A nanobody approaching this site on a Roadblock/LAMTOR2 domain-containing protein from Deinococcales faced a mixed chemical problem. Hydrophobic side chains lay beside acidic and basic ones, and stretches of backbone offered hydrogen bonds. A binder had to cover the nonpolar surface while finding partners for the polar groups around it.

Target sequence: MDVRDILKDVAQIKGITAAAVVSLEGFVIESTSNGDAAVDLDFLGGVASSSATSAQSLIDAFGKGKMNHMMIEFDEGPVLMSTLGDFMLLTTLESAQDLGRVRFQLKKFLPQLSSALQA

Starting nanobody: QVQLVESGGGLVQAGGSLRLSCAASGFISDRIILHWYRQAPGKEREWVAAIYLDSGSTHYADSVKGRFTISRDNAKNTVYLQMNSLKPEDTAVYYCNVLEILRGGKVRSYWGQGTQVTVSA

The predicted pose of the binder on its target:
């Protein structure tokens, strides 16, 4: 399956509103959404990249290796960022109540995305 | 075959300007993100600016915002980095990098050989 097909499957997980693969600099490689909401994924990608860099600096201070996941909870639902080697998967959720289930369901997609991104 | 050729580097006094060029050809996809990076001696490579070649959307690192402008010409196979108000801190080898997003979302990355920019006090 290619990256776009995998993202469509990710977006079908109940509670996900949008999904995107971004570069570490925050540039969108592929994206999909599950509704009419216009999400500025270029802006979100840039914020996620900056946030991940700051999070990695904190992790480095503790000597704990590499960031695997980061979640930022907003009033209007959370964003979950998951590392994919040289890329990140961003997912936006309708509600923080969905987070545990979504994280569990995402586990099988992360290796698929990593493999599909390799040319 | 993909080809990336940077040019336009040189020696310039602080406050001056240079325009870098990246001639980029041979891609099979029209989904291209072209980046400029720079690396000063003894430092890690730093991202500077990017342009999406399909939409023309541009993005800049905070350290260069307002001074540098990334653009493309009408031929669409050359991207420019206009560098104004140069500071000695801008001294580095500048690299063109292309992310080519292929059908299916596979990504290829290509690097140029770099061009030296030296800004004297």
């Amino acid at each position: 399956m290619d990256v776009r097909d995998i993202l469509k499957d990710v977006a079908q997980i109940k509670g996900i509103t949008a999904a995107a693969v971004v570069s570490l600099e925050g540039f969108v490689i592929e994206s999909t959404s599950n509704g009419d909401a216009a999400v500025d994924l270029d802006f979100l990608g840039g914020v996620a990249s900056s946030s991940a860099t700051s999070a990695q600096s904190l992790i480095d201070a503790f000597g704990k290796g590499k960031m695997n996941h980061m979640m930022i909870e907003f009033d209007e639902g959370p964003v979950l960022m998951s590392t994919l080697g040289d890329f990140m998967l961003l997912t936006t959720l309708e509600s923080a109540q969905d987070l545990g289930r979504v994280r569990f369901q995402l586990k099988k997609f992360l290796p698929q995305l990593s493999s599909a991104l390799q040319a | 075959q993909v080809q990336l050729v940077e040019s336009g580097g040189g020696l310039v006094q602080a406050g001056g300007s240079l325009r870098l060029s990246c001639a980029a050809s041979g891609f099979i996809s029209d989904r291209i993100i072209l980046h400029w990076y720079r690396q000063a001696p003894g430092k890690e490579r730093e991202w500077v600016a990017a342009i999406y070649l399909d939409s023309g959307s541009t993005h800049y690192a905070d350290s260069v915002k307002g001074r540098f402008t990334i653009s493309r010409d009408n031929a669409k196979n050359t991207v420019y980095l206009q560098m104004n108000s140069l500071k000695p801190e801008d001294t580095a080898v500048y690299y063109c990098n292309v992310l080519e997003i292929l059908r299916g979302g596979k990504v290829r990355s290509y690097w140029g050989q770099g061009t030296q920019v030296t800004v004297s006090a």

All structures and binding effects described here were computed, and none was checked by experiment. Residues are numbered sequentially along each chain, without an antibody numbering scheme. Every variant was made from, and compared with, the baseline: the best nanobody up to that point.

## Variant 1: Gly104→Ala

Gly104, in the nanobody's CDR3, formed a backbone-to-backbone hydrogen bond with Val3 in a target helix. With alanine there, predicted affinity decreased, and the complex could not be modelled with confidence. Glycine permits close approaches and unusual backbone angles, and even a methyl group may have interfered with these.

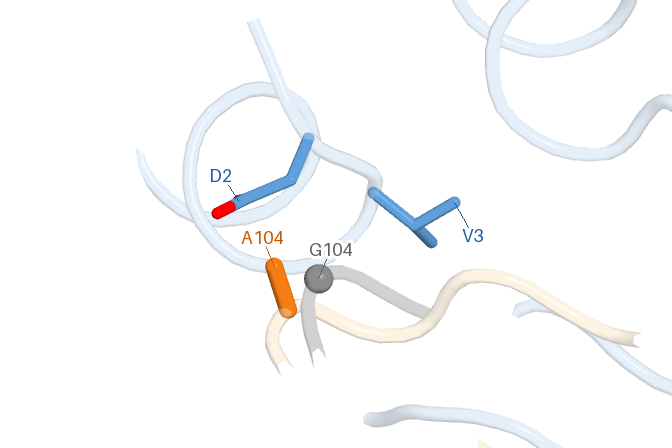
Gly104→Ala beside target Asp2 and Val3, with the old side chain gray, the new one orange and target residues blue. Here and below, any dashes link polar atoms that lie close in one sampled model; the text follows the consensus of the predictions, so the two can differ.

## Variant 2: Ile101→Tyr and Gly105→Phe

In CDR3, Ile101 rested against target Ile29, while Gly105 only grazed target Val3, Ile29, Glu30 and Leu117. The predicted effect of the pair was negative. No reliable binding geometry emerged; aromatic bulk may have crowded the loop, but neither substitution could be blamed individually.

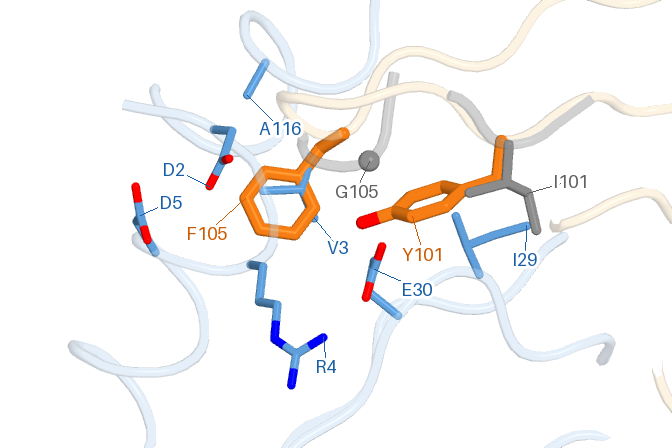
Ile101→Tyr and Gly105→Phe overlaid on the baseline pose, near target Val3, Ile29 and Glu30.

## Variant 3: Gly104→Arg

Arginine replaced the glycine whose backbone bonded to target Val3. This was predicted to weaken binding and left the nanobody's placement uncertain. Target aspartates lay nearby, but any attraction apparently did not offset the cost of adding a side chain.

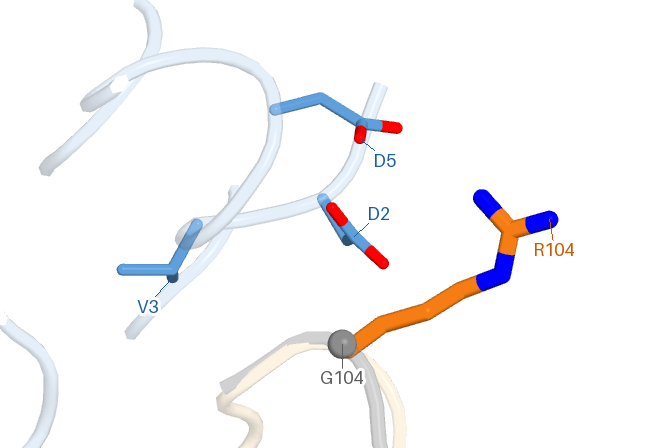
Gly104→Arg with target Asp2, Val3 and Asp5.

## Variant 4: Gly105→Ala

Gly105, in faint contact with target Val3, Ile29, Glu30 and Leu117, was now substituted alone. The modelled interface deteriorated, with no dependable arrangement of the chains. Its sparse contacts evidently did not signal spare room, or else the loop needed glycine's flexibility.

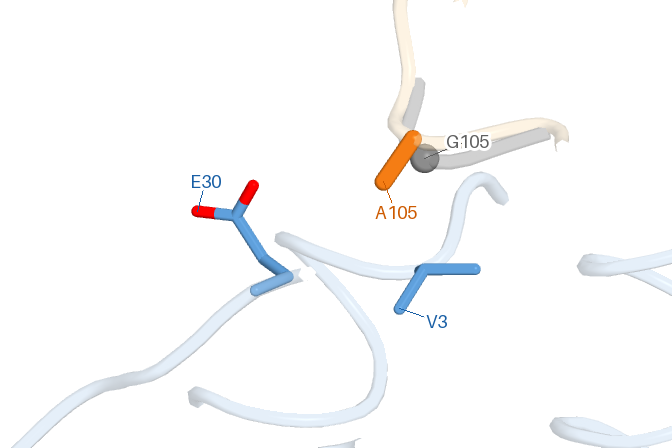
Gly105→Ala with target Val3 and Glu30.

## Variant 5: Ser57→Thr and Ile101→Leu

Ser57 in CDR2 had no persistent target contact, and Ile101 leaned on target Ile29. Predicted binding was weaker, and the model gave no trustworthy orientation. Leucine's different branching might have spoiled the fit, although the threonine could also have been responsible.

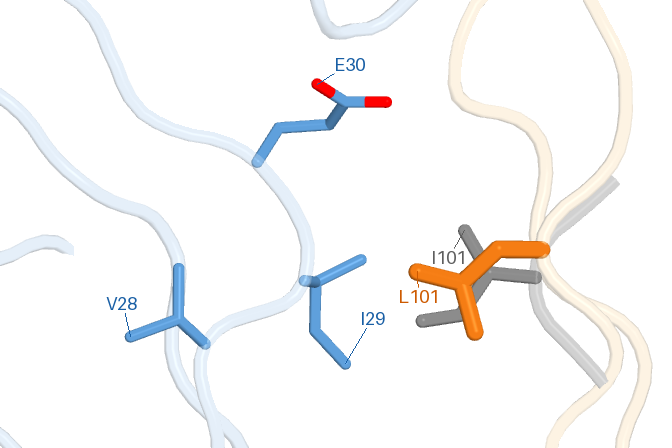
Ile101→Leu with target Val28, Ile29 and Glu30.

## Variant 6: Arg31→Ser

Arg31 in CDR1 made a salt bridge with target Glu30 and a hydrogen bond to the backbone of target Ile29. Serine lowered the predicted affinity and left the binding mode unresolved. Short and uncharged, it probably could not replace either interaction.

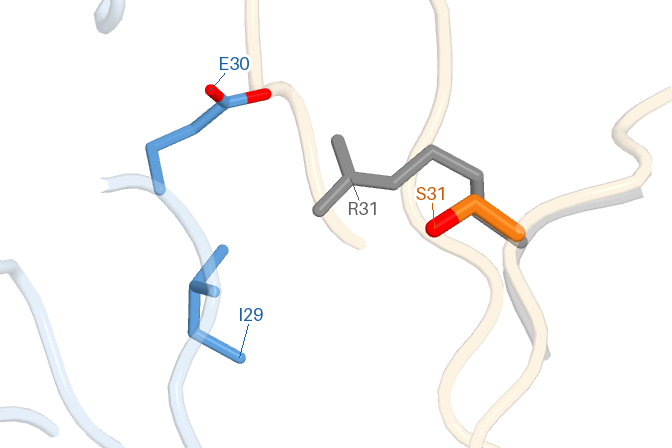
Arg31→Ser with target Ile29 and Glu30.

## Variant 7: Tyr52→Phe and Lys106→Arg

Tyr52 in CDR2 lay against target Phe27 and hydrogen-bonded to the backbone of target Val28. Lys106 in CDR3 touched target Gln118 and Ala119 and bonded to the Gln118 backbone. Together, the substitutions were predicted to strengthen binding, and both entered the baseline. Phe52 and Arg106 kept the packing but lost both hydrogen bonds, so the contacts neither explained the gain nor showed which substitution supplied it.

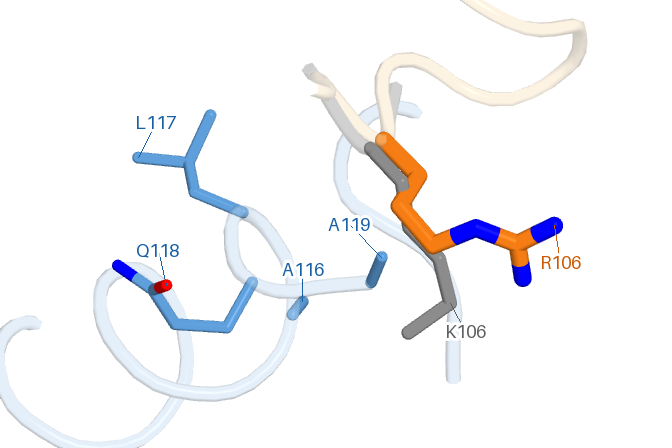
Lys106→Arg with target Ala116, Leu117, Gln118 and Ala119.

## Variant 8: Gly104→Asp

In the new baseline, Gly104 made backbone hydrogen bonds with both Val3 and Arg4 of the target. With aspartate, predicted affinity decreased sharply and no convincing complex formed. Since neutral, positive and negative replacements had all lost ground, shape or backbone conformation seemed more important than charge.

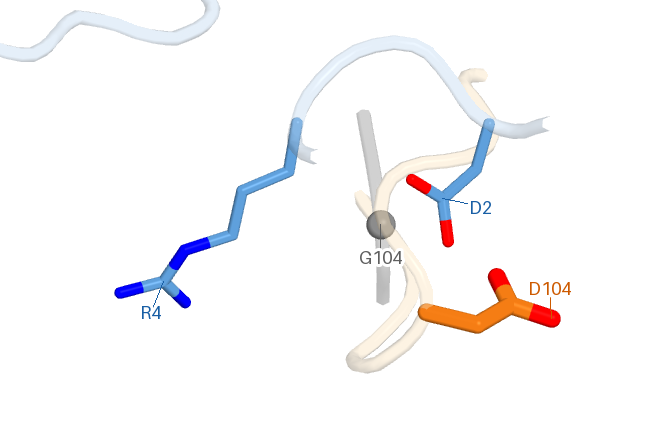
Gly104→Asp with target Asp2 and Arg4.

## Variant 9: Arg31→Gly

This substitution removed the side chain that engaged target Glu30 and the Ile29 backbone. The predicted effect was strongly negative, and the nanobody's position became uncertain. As with serine, losing a polar anchor was the likely cause.

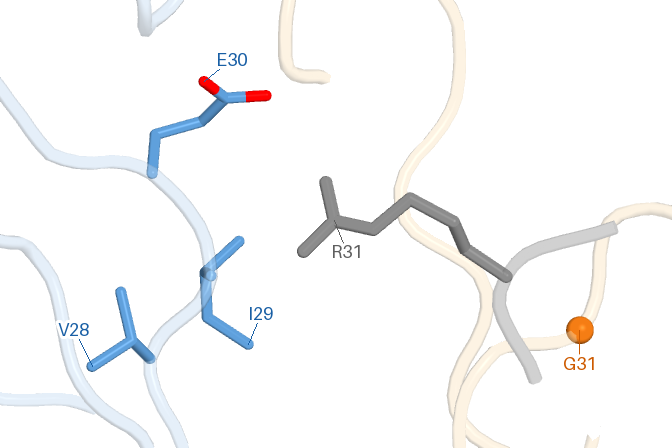
Arg31→Gly overlaid on the baseline pose, with target Val28, Ile29 and Glu30.

## Variant 10: Arg31→Glu

Here the charge was reversed on the arginine that bound target Glu30 and Ile29. Predicted binding was much weaker, without a well-defined complex. Glutamate could not donate arginine's hydrogen bond and would probably have repelled Glu30.

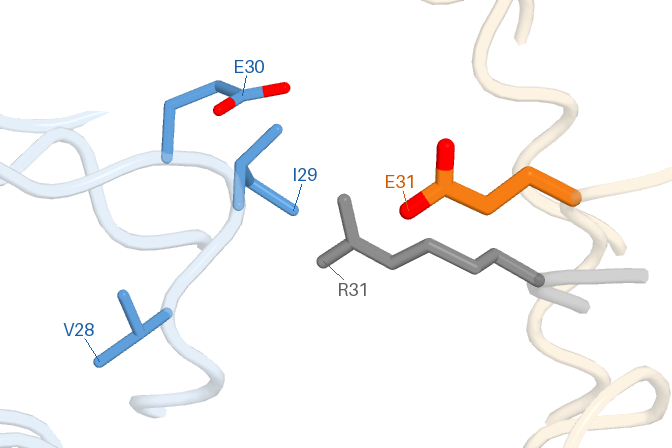
Arg31→Glu with target Val28, Ile29 and Glu30.

## Variant 11: Gly104→Val and Gly105→Leu

Branched hydrophobic residues replaced both Gly104, bonded to the backbone of target Val3 and Arg4, and its lightly touching neighbour Gly105. The modelled interface deteriorated severely, leaving no credible geometry. Their effects were inseparable, but the result fitted a turn with little tolerance for side chains.

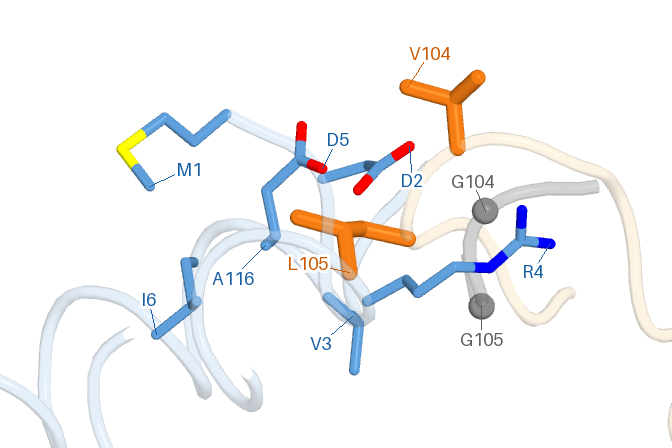
Gly104→Val and Gly105→Leu overlaid on the baseline pose, near target Asp2, Val3, Arg4 and Ala116.

## Variant 12: Phe52→Arg

The nanobody's Phe52 contacted only Phe27, in a target loop. Predicted affinity increased with arginine, which was carried forward. Arg52 still lay against Phe27 and restored the hydrogen bond to the target's Val28 backbone. Its flat guanidinium group can both stack on a ring and donate hydrogen bonds, which probably suited this spot.

Nearby, nanobody His35 and Trp47 left Phe27. His35 took over from Tyr37 in hydrogen bonding to target Glu25, and nanobody Ala50 gained contact with that glutamate.

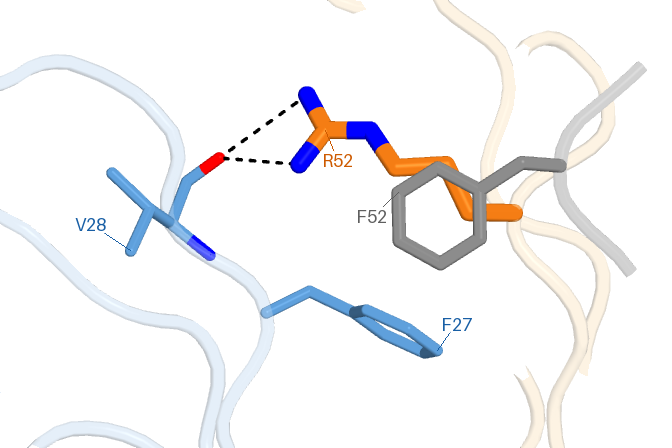
Phe52→Arg with target Phe27 and Val28.

## Variant 13: Gly105→His

Histidine replaced the glycine that skimmed target Val3, Ile29, Glu30 and Leu117. It was predicted to weaken binding greatly, and the chains found no reliable fit. A position that had not accepted alanine presumably could not accommodate a ring either.

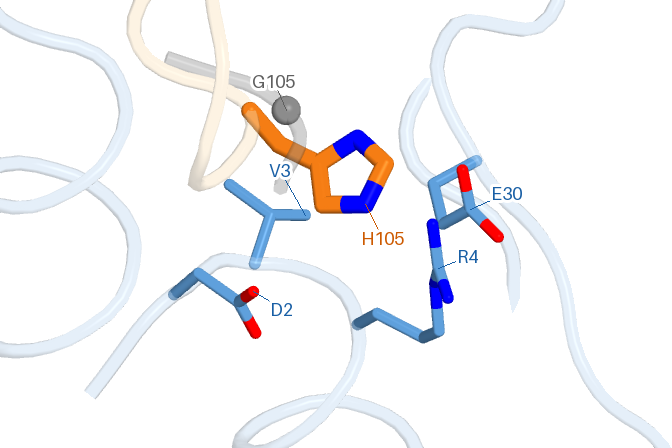
Gly105→His with target Asp2, Val3, Arg4 and Glu30.

## Variant 14: Arg103→Glu

Arg103 in CDR3 had no lasting contact with the target. The predicted effect of reversing its charge was positive, and glutamate joined the baseline. Glu103 formed a salt bridge with target Arg4, plausibly turning a repulsion into an attraction. Farther along CDR3, Arg108 gained a hydrogen bond to the target's Gln118 backbone, while Arg106 stopped touching that residue.

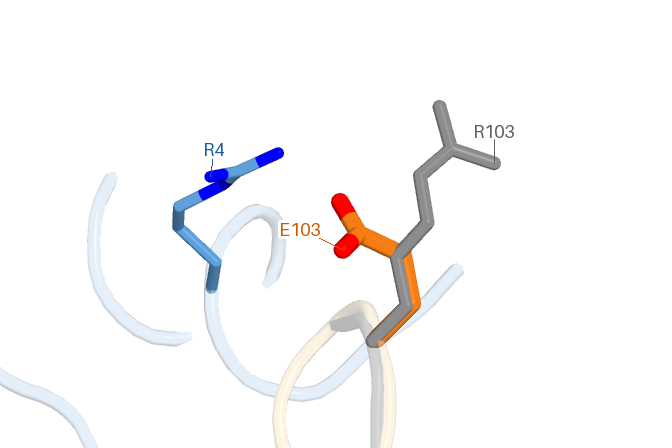
Arg103→Glu with target Arg4.

## Variant 15: Asp54→Ser

Asp54 in CDR2 made no consistent target contact. With serine, predicted binding was stronger, and the substitution was kept. Ser54 also stayed clear of the target, but nanobody Arg52 gained a salt bridge with target Asp42, and nanobody His59 settled against target Gly26 and bonded to its backbone. The Ala50 contact with Glu25 and the Arg108 bond to Gln118 were lost. The benefit was probably indirect: Asp54 may have competed for Arg52 or repelled Asp42.

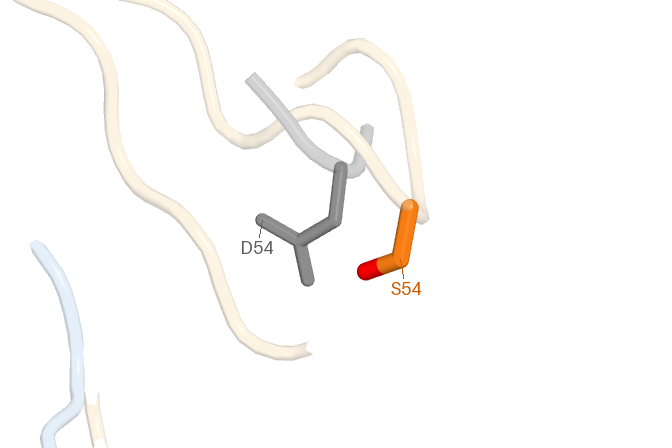
Asp54→Ser, with no target residue close enough to be drawn.

## Variant 16: Arg52→Lys

Arg52 touched target Phe27, bonded to the Val28 backbone and paired with Asp42. Predicted affinity fell steeply with lysine. Lys52 retained only the Phe27 contact; nanobody Ala50 also moved from Phe27 to Glu25, and His59 lost its bond to Gly26. New hydrogen bonds from nanobody Arg106 and Arg108 to the target's C-terminal backbone did not compensate. Charge alone seemed insufficient, as lysine lacks arginine's reach and broad, planar set of donors.

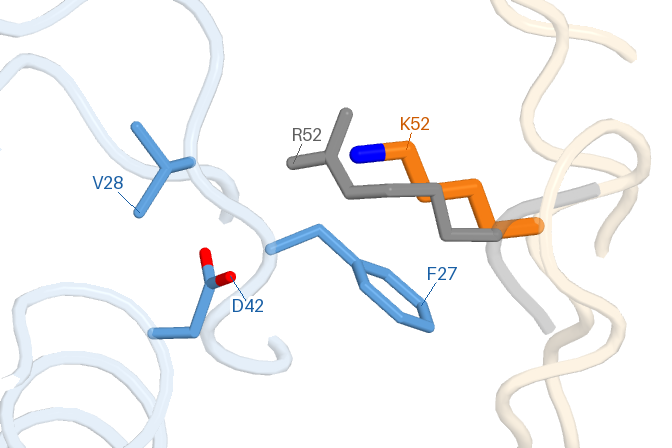
Arg52→Lys with target Phe27, Val28 and Asp42.

## Variant 17: Ile33→Gly

Ile33 in CDR1 pressed against target Phe27. With glycine, the predicted effect was strongly negative, and no binding mode could be assigned confidently. Removing the side chain probably left a cavity beside the aromatic ring.

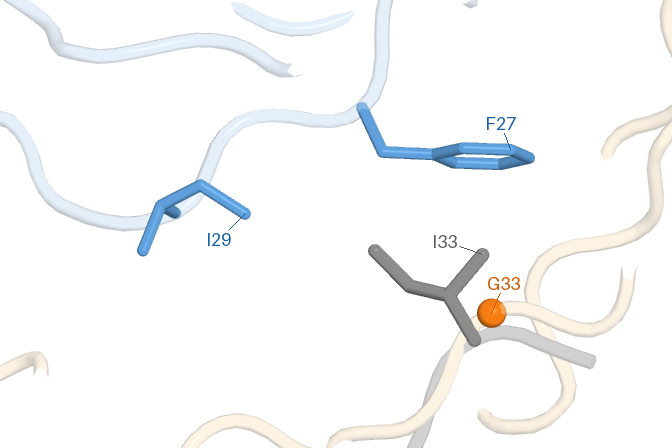
Ile33→Gly with target Phe27 and Ile29.

## Variant 18: Ala50→Thr

Ala50 in CDR2 also bordered target Phe27. The modelled interface deteriorated markedly with threonine. Thr50 still touched the ring, and nanobody Val107 gained contact with target Ile29, but Arg52 lost its Phe27 packing and His59 lost both interactions with Gly26. The larger, branched side chain probably displaced its neighbours.

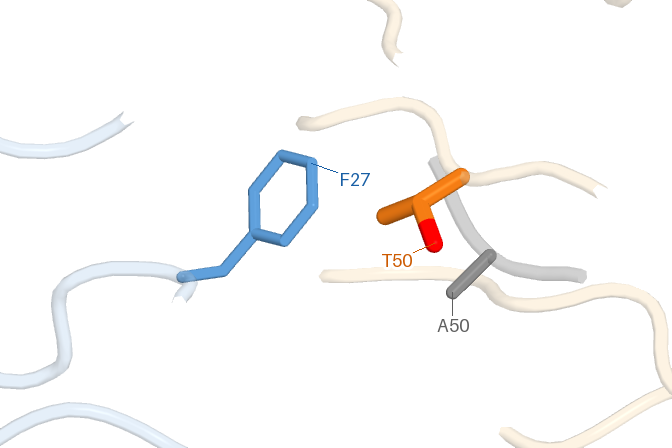
Ala50→Thr with target Phe27.

## What the target asked of a binder

The best design was variant 15, which differed from the start by Tyr52→Arg, Asp54→Ser, Arg103→Glu and Lys106→Arg. Its predicted binding was much stronger than the starting nanobody's, and its interface was modelled with confidence.

Final nanobody: QVQLVESGGGLVQAGGSLRLSCAASGFISDRIILHWYRQAPGKEREWVAAIRLSSGSTHYADSVKGRFTISRDNAKNTVYLQMNSLKPEDTAVYYCNVLEILEGGRVRSYWGQGTQVTVSA

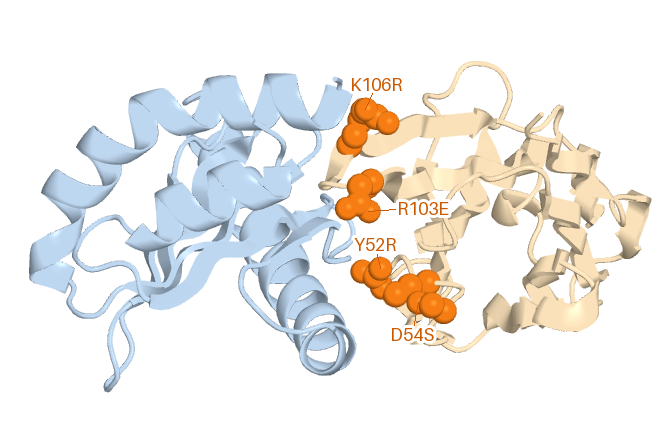
The final complex, with the target pale blue, the nanobody pale orange and side chains that differ from the start as orange spheres.

The predictions favored a close-fitting enclosure for target Phe27, with hydrophobic bulk at nanobody position 33, a small alanine at 50 and arginine at 52, assisted by His59. They also favored three charge pairs: nanobody Arg31 with target Glu30, Arg52 with Asp42, and Glu103 with Arg4. Arg31 was retained despite lying near the like-charged Arg4, and neutral serine was preferred to aspartate at 54.

In CDR3, the models favored glycine at 104 and 105, whose backbones bonded to target Val3, Arg4 and Glu30. Nanobody Leu99, Ile101 and Val107 covered the target's hydrophobic Phe87, Ile29 and Leu117, while framework Tyr37 and Trp47 met target Glu25, although none of these five was tested alone. The changes to avoid, on these predictions, were side chains on the glycine pair, loss of arginine at 31, lysine at 52, and either a hollow at 33 or added bulk at 50.